User: What is the target, and how does the starting design sit on it?

Target: MDAFLFSIAPNDLENLMLDAYSMEDIEHAPNLQQQIDLGKLWPVLDQVLSQHSSASLSLHDLIYAEYPISEHPKLKPVARYNPAVHVMELTQALEQISTEDLQKYCRQHRPTSDVAQLLGDNTAELDQAELTLLLTQLKSFYRNAMQQNHAVISLIAENLRPKRLI

Starting binder: SDAARSAALLAYLASKLDEFRREGDFENAIRLLEEAAERVRRYGLTDARQPLIDMIREVEAEAPDHPEYSEQLEEIKEILRQ

Predicted complex (target, then binder):
């Protein structure tokens, strides 16, 4: 199960939402500004981030995103976006989660059964160095998106093949 | 309801609207106001309502005289009345 995040200007996202009919249309869209490959440990990071959610702000949205890009049944659950205003809200909350918070959580908790199922054969133990790097990369990605007033697209599916961004 | 969340939203809006207005990019300024209004309504950010209306009026006063902008800005104000 692959997971990628992209940033995109709101006008370009609006055009993409009108034009996209397949996963390929989204993962190869023109005008994507940033790309991050979340690697194999994104389900663990999602578990950690989600525990910092409040009643009014779900940090599960950092990885899965808030809204579907398309109402097409095959795209609706796996191709999602955060509007630029939500990106700002998520980024400010994300900045409050330290690498020490992540490391403490990993010492005290194991992956849930749902997360372990998503991980499959990748690891039975959490690699704290790899998770710390992923958290740092996620913060940099969201900080840049917020500063540019960009939306964030989330793609979570098997065999994603996004184009390399320059 | 959430004063801290409202304050963060308003600070972000002030910064980004100033950038868009300096660039003459009223299309993106209005889009940002619409996104903000939907967040205020959806999450009940009552403390942000009147300051957001004031920001809309500032953009309205500065925007080029264009029927589409006037229509969009009135629709955004209506979101906030709900």
């Amino acid at each position: 199960m692959d997971a990628f995040l992209f940033s995109i200007a709101p006008n370009d996202l609006e055009n993409l939402m009108l034009d996209a009919y397949s996963m390929e249309d989204i993962e190869h869209a023109p005008n994507l500004q940033q790309q991050i490959d979340l690697g194999k440990l994104w389900p663990v990071l999602d578990q950690v981030l989600s525990q910092h959610s409040s009643a009014s702000l779900s940090l599960h949205d950092l990885i899965y995103a808030e809204y579907p890009i398309s109402e097409h049944p095959k795209l609706k659950p796996v191709a999602r976006y955060n509007p630029a205003v939500h990106v700002m809200e998520l980024t400010q909350a994300l900045e409050q989660i330290s690498t020490e918070d992540l490391q403490k959580y990993c010492r005290q908790h194991r992956p849930t059964s749902d997360v372990a199922q998503l991980l499959g054969d990748n690891t039975a133990e959490l690699d704290q160095a790899e998770l710390t790097l992923l958290l740092t990369q996620l913060k940099s990605f969201y900080r840049n998106a917020m500063q540019q007033n960009h939306a964030v697209i989330s793609l979570i599916a098997e065999n994603l093949r996004p184009k390399r961004l320059i | 309801s959430d004063a801290a969340r409202s304050a963060a939203l308003l600070a972000y809006l002030a910064s980004k609207l100033d950038e868009f207005r300096r660039e003459g990019d009223f299309e993106n300024a209005i889009r940002l106001l619409e996104e903000a209004a939907e967040r205020v309504r959806r999450y009940g950010l009552t403390d942000a309502r009147q300051p957001l209306i004031d920001m809309i009026r500032e953009v309205e006063a500065e925007a080029p005289d264009h029927p589409e902008y006037s229509e969009q800005l009135e629709e955004i104000k209506e979101i906030l009345r709900q």

Expert: The target is a DUF1877 domain-containing protein from Acinetobacter, and the binder is an 82-residue minibinder. All structures and outcomes here come from prediction, not from an assay.

From the binder's first helix, Leu9 and Tyr12 cover target Met88, while Arg5 reaches target Ser56 and Glu89. From its second, Glu35 lies against target Val85, and Arg31, Arg39 and Arg42 form salt bridges with target glutamates.

User: The first trial changes the binder at Leu32→Phe and Glu35→Ala. Leu32 grazes target Val85 and Asn149; Glu35 hydrogen-bonds to the backbone of target Ala84 and Val85. Claim: variant and starting design bind about equally. True or false?

Expert: False; predicted binding is far worse, with no reliable pose. Alanine gives up the hydrogen bonds and phenylalanine may crowd the interface, so either could be responsible.

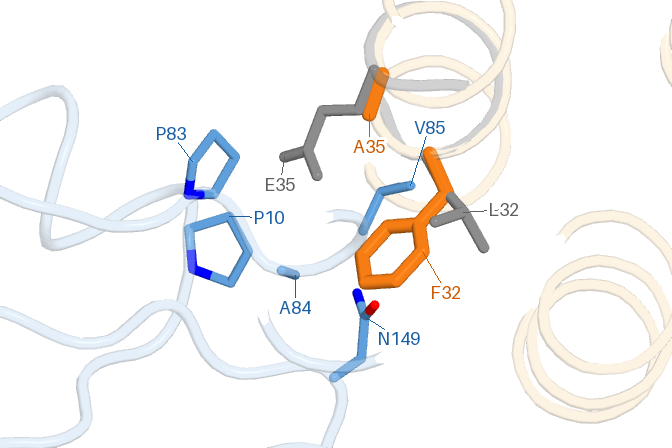
Glu35→Ala and Leu32→Phe near target Ala84, Val85 and Asn149, overlaid on the earlier pose, with old side chains gray, new ones orange and target residues blue. Here and below, any dashes link polar atoms that lie close in one sampled model; only those that persist from model to model count as bonds in the text.

User: Arg39→Ser replaces a residue that forms salt bridges with target Glu66 and Glu89 and contacts Val85 and His86. How does it rank against the reference, our best design so far?

Expert: The reference is predicted to bind far more strongly. The variant finds no dependable placement, probably because serine is too short to cover this patch.

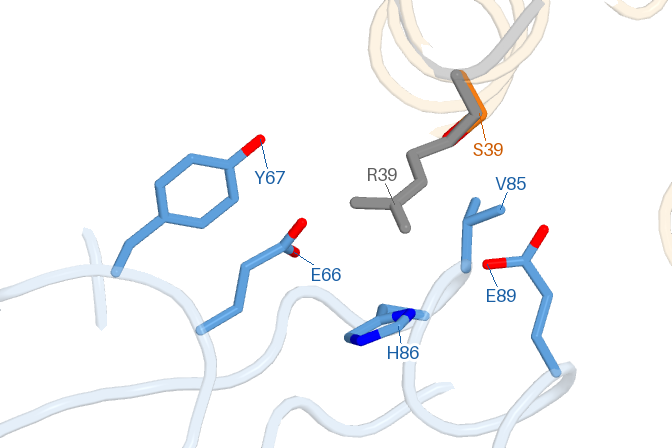
Arg39→Ser on the earlier pose, near target Glu66, Val85, His86 and Glu89.

User: Arg31 rests on target Pro10 and Asn11 and pairs with Glu14. Is Arg31→Thr an upgrade?

Expert: No, it's a large predicted downgrade, and the pose becomes uncertain. Threonine likely lacks the reach and charge to hold that glutamate.

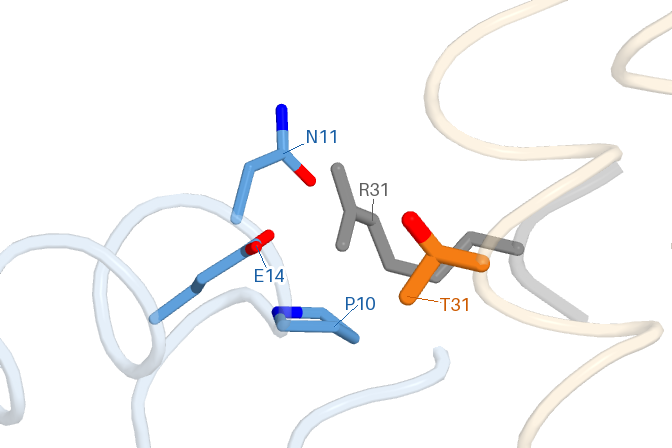
Arg31→Thr beside target Pro10, Asn11 and Glu14.

User: Next come Arg5→Val, Arg31→His and Arg39→Lys, replacing arginines that pair with target Glu89, Glu14 and Glu66. Would you expect about equal binding?

Expert: No, the variant is predicted to be far worse and has no trustworthy pose. Lysine keeps one charge, but losing the other two may be costly. The three effects can't be separated.

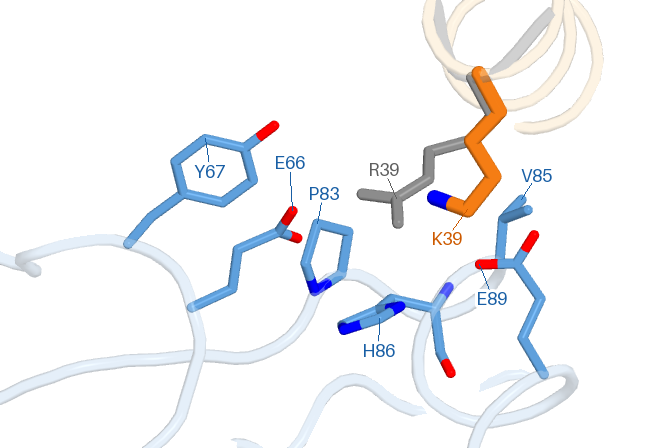
Arg39→Lys on the earlier pose, near target Glu66, His86 and Glu89.

User: Take Arg5→Tyr, Tyr12→Phe and Asn28→Tyr. Arg5 holds target Ser56 and Glu89, Tyr12 hydrogen-bonds to target Asn149 and the Met146 backbone, and Asn28 brushes target Asn11. Which design binds more strongly?

Expert: The reference, by a wide predicted margin. The variant doesn't settle convincingly. The missing charge, the missing hydroxyl or the added bulk could each contribute.

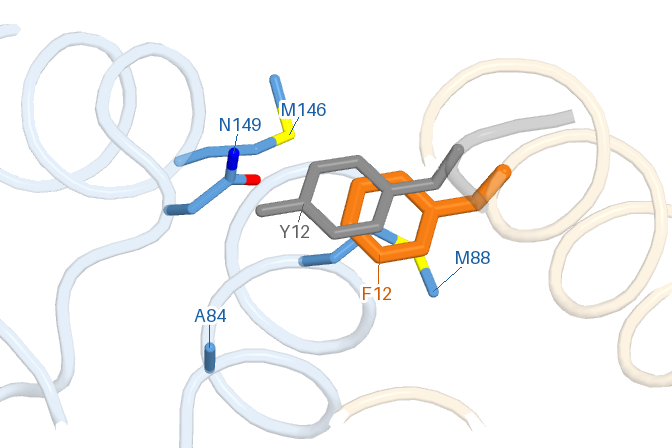
Tyr12→Phe near target Met88, Met146 and Asn149.

User: Glu27 has no lasting contact with the target. Is Glu27→Arg an upgrade?

Expert: No, it's a sideways move in the predictions, so the reference stays. Arg27 settles against target Asn11 while binder Arg31 loses that contact, apparently an even trade.

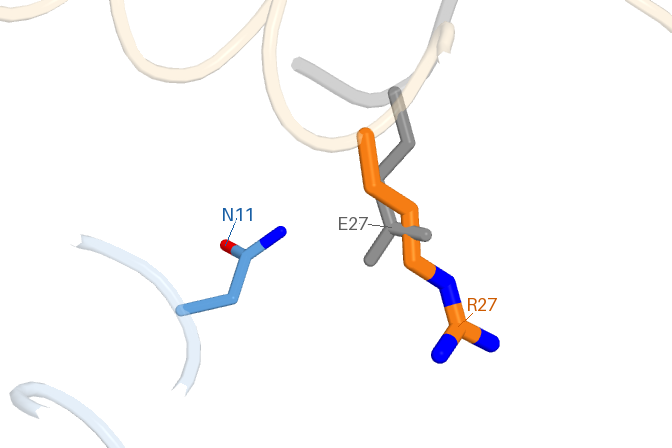
Glu27→Arg beside target Asn11.

User: Arg39→His replaces the arginine spanning target Glu66, Val85, His86 and Glu89. Claim: the two designs bind about equally. True or false?

Expert: False; predicted binding is far better, and this becomes the reference. His39 packs against target Val85, His86 and Glu89 and hydrogen-bonds to Glu89, while binder Leu9 gains contact with Val85. Both salt bridges at this position are gone, so fit seems to matter more than charge. A compact ring may fill space that serine leaves empty and seat more snugly than arginine.

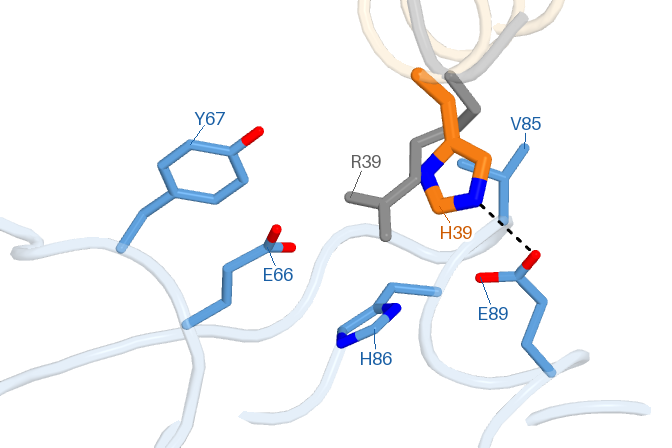
Arg39→His among target Glu66, Val85, His86 and Glu89.

User: Leu32 only skims target Val85 and Asn149. How does Leu32→Ala rank against the reference?

Expert: The reference is computed to bind much more strongly. Ala32 makes no steady target contact, and binder Glu35 stops packing against Val85. That is a large cost for so light a contact, so leucine may also brace the binder's helices.

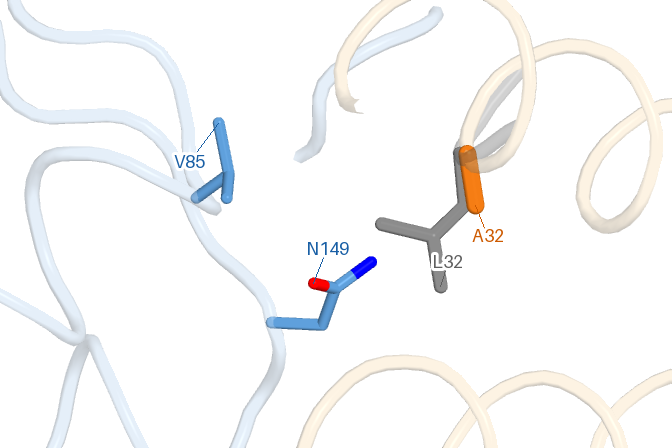
Leu32→Ala near target Val85 and Asn149.

User: Ala8 grazes target Met88 and Gln92, Tyr12 covers target Met88 and Met146, and Arg31 pairs with target Glu14. Is Ala8→Gln with Tyr12→Thr and Arg31→His an upgrade?

Expert: No, it's a steep predicted downgrade. Gln8 and Thr12 both reach target Gln92, but Thr12 lets go of Met146 and Asn149. His31 has a hydrogen bond to Glu14 in place of the salt bridge. The new contacts seem not to repay those losses, though no single change can be blamed.

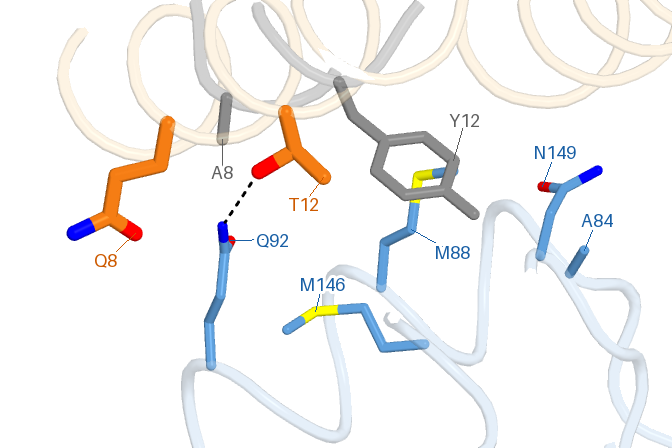
Tyr12→Thr and Ala8→Gln near target Met88, Gln92, Met146 and Asn149.

User: Now Leu9→Arg and Glu35→Thr. Leu9 lies on target Val85 and Met88; Glu35 touches target Pro83, Val85 and the Ala84 backbone. Is binding about equal?

Expert: No, it is predicted to be far worse, with no credible pose. A charge on that hydrophobic patch is a plausible cause, but so is the shorter side chain at 35.

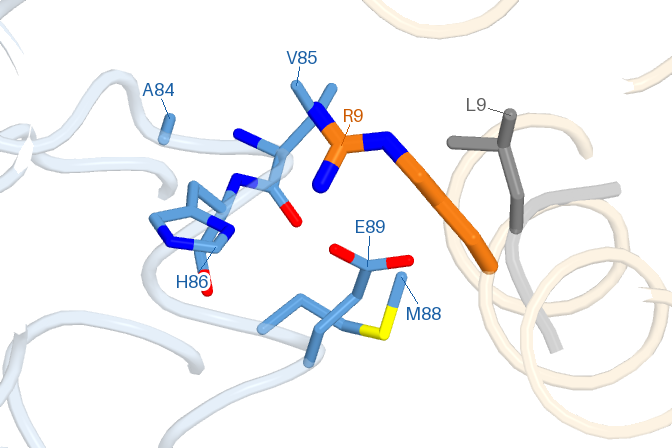
Leu9→Arg on the earlier pose, near target Val85, Met88 and Glu89.

User: Tyr12→Glu replaces the residue contacting target Met88, Met146 and Asn149. Which version binds more strongly?

Expert: Tyrosine, by far, according to the prediction. The variant's placement is unresolved. Glutamate can hydrogen-bond, but probably makes a poor substitute for an aromatic ring against two methionines.

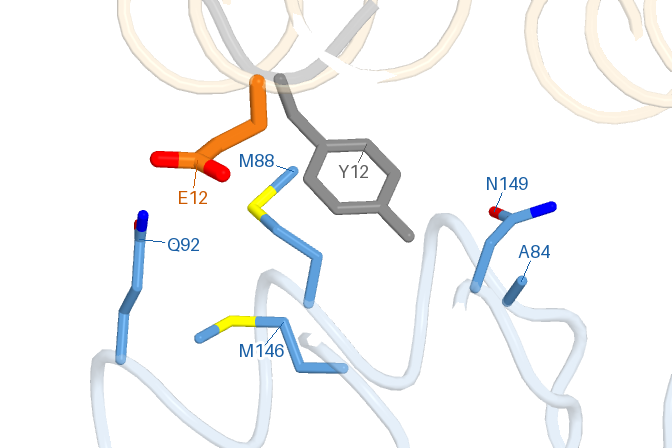
Tyr12→Glu on the earlier pose, near target Met88, Met146 and Asn149.

User: Tyr43 leans on target Glu66 and hydrogen-bonds to it. Is Tyr43→Lys an upgrade?

Expert: No, predicted binding is about level, so Tyr43 stays. Lys43 forms a salt bridge with Glu66 as binder Arg42 loses its own, which suggests the glutamate simply switches partners.

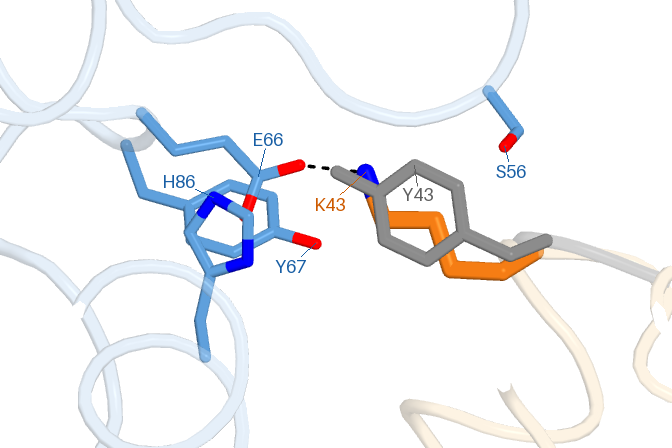
Tyr43→Lys near target Glu66, Tyr67 and His86.

User: Phe20→His and Glu35→Trp alter the residues against target Asn149 and target Pro83 to Val85, respectively. Claim: binding stays about equal. True or false?

Expert: False; it is predicted to fall sharply, and no firm pose emerges. Tryptophan may be too bulky beside Val85, though His20 could share the blame.

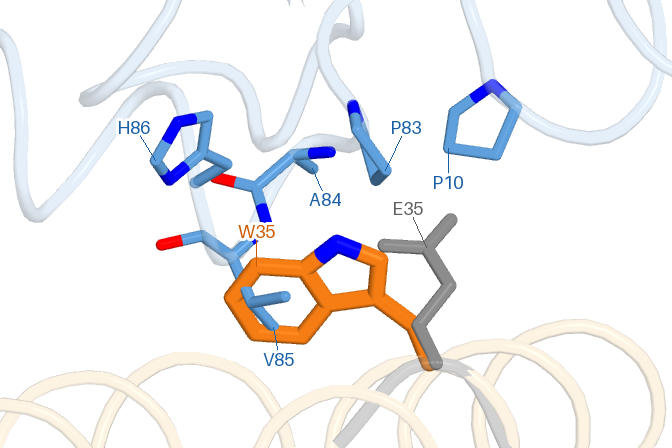
Glu35→Trp on the earlier pose, near target Pro83, Ala84 and Val85.

User: Lys16 contacts target Gln147 and Asn149, while Glu71, in the binder's fourth helix, has no steady target contact. How does Lys16→Phe with Glu71→Arg rank?

Expert: The variant appears stronger in the prediction and becomes the reference. Phe16 lies against target Gln148 and Asn149, though binder Phe20 leaves Asn149 and Tyr12 loses its hydrogen bond to Met146. The ring may suit those flat amide groups. Arg71 stays clear of the target, but its added charge could also contribute.

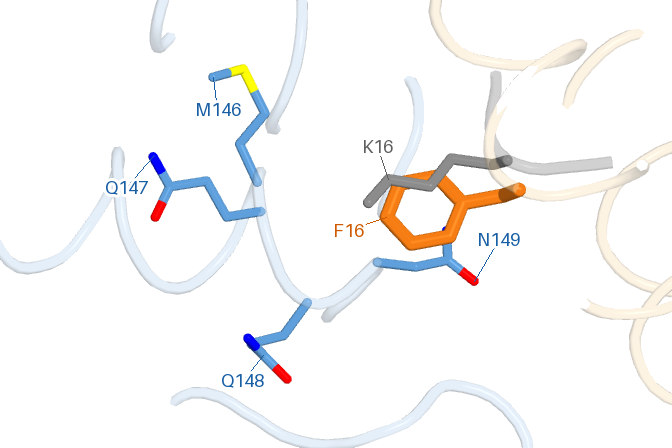
Lys16→Phe beside target Gln147, Gln148 and Asn149.

User: Leu13 just brushes target Val85, and Glu34 and Val59 make no steady target contact. Is Leu13→Val with Glu34→Arg and Val59→Ile an upgrade?

Expert: Yes, it's a predicted upgrade, and all three carry forward. None of the new residues steadily touches the target, although binder Tyr12 now packs against Val85. Subtle repacking is possible, but the contacts don't really explain the gain.

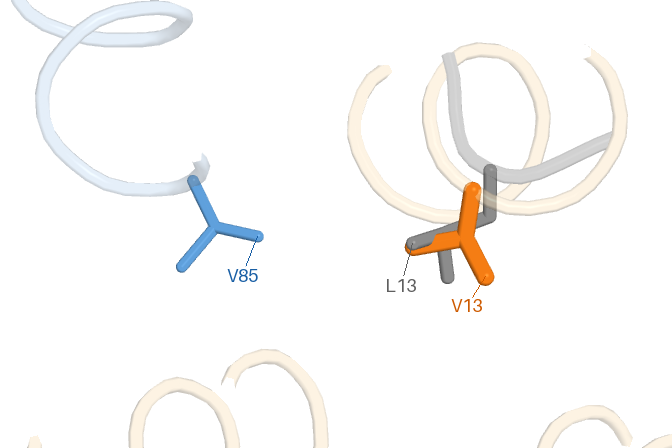
Leu13→Val near target Val85.

User: Asn28 grazes target Asn11, and Glu35 contacts target Val85 and the Ala84 backbone. With Asn28→Ser and Glu35→Asp, is binding about equal?

Expert: Yes, the predictions are about equal, and the reference stays. Ser28 still grazes Asn11, while Asp35 loses the backbone hydrogen bond and only skims target Pro10 and Val85. Binder Tyr12 regains its bond to Met146, which may compensate.

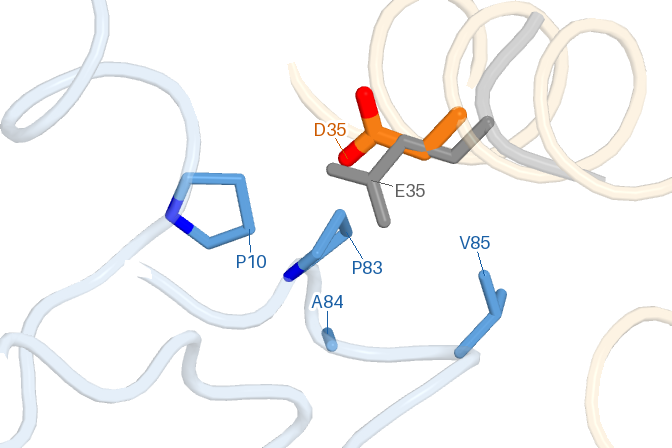
Glu35→Asp near target Pro10, Ala84 and Val85.

User: Which design comes out best, and what does this target want?

Expert: The best carries Leu13→Val, Lys16→Phe, Glu34→Arg, Arg39→His, Val59→Ile and Glu71→Arg. Its interface is confidently modelled, and its predicted binding is far better than the starting design's.

Final binder: SDAARSAALLAYVASFLDEFRREGDFENAIRLLREAAEHVRRYGLTDARQPLIDMIREIEAEAPDHPEYSRQLEEIKEILRQ

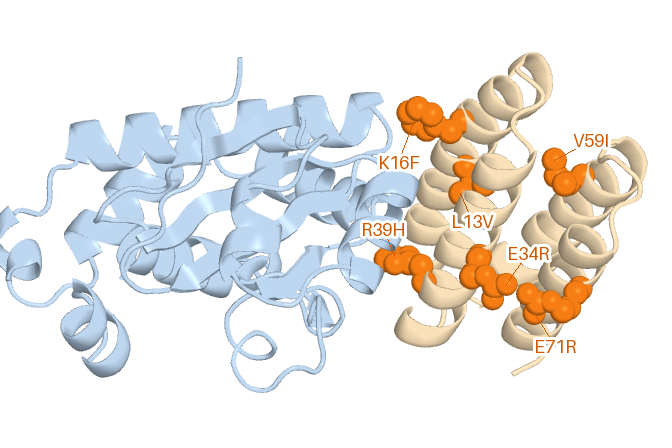
The final complex, with the target pale blue, the binder pale orange and the changed side chains as orange spheres.

The predictions favor covering target Val85, Met88 and Met146 with hydrophobic and aromatic side chains, here binder Leu9 and Tyr12, supported by Leu32. They favor histidine at binder position 39, against target His86 and Glu89. Around this center, binder Arg5, Arg31 and Arg42 meet target Glu89, Glu14 and Glu66, and position 43 accepts tyrosine or lysine. Phenylalanine at 16 and an acidic residue at 35 look suitable, though neither was tested in isolation.

The changes to avoid, on these predictions, are shrinking Arg31 or Leu32, putting serine at 39 and putting glutamate at 12. Extra contacts with target Asn11 or Glu66 appear to add little when they only displace a neighbor's.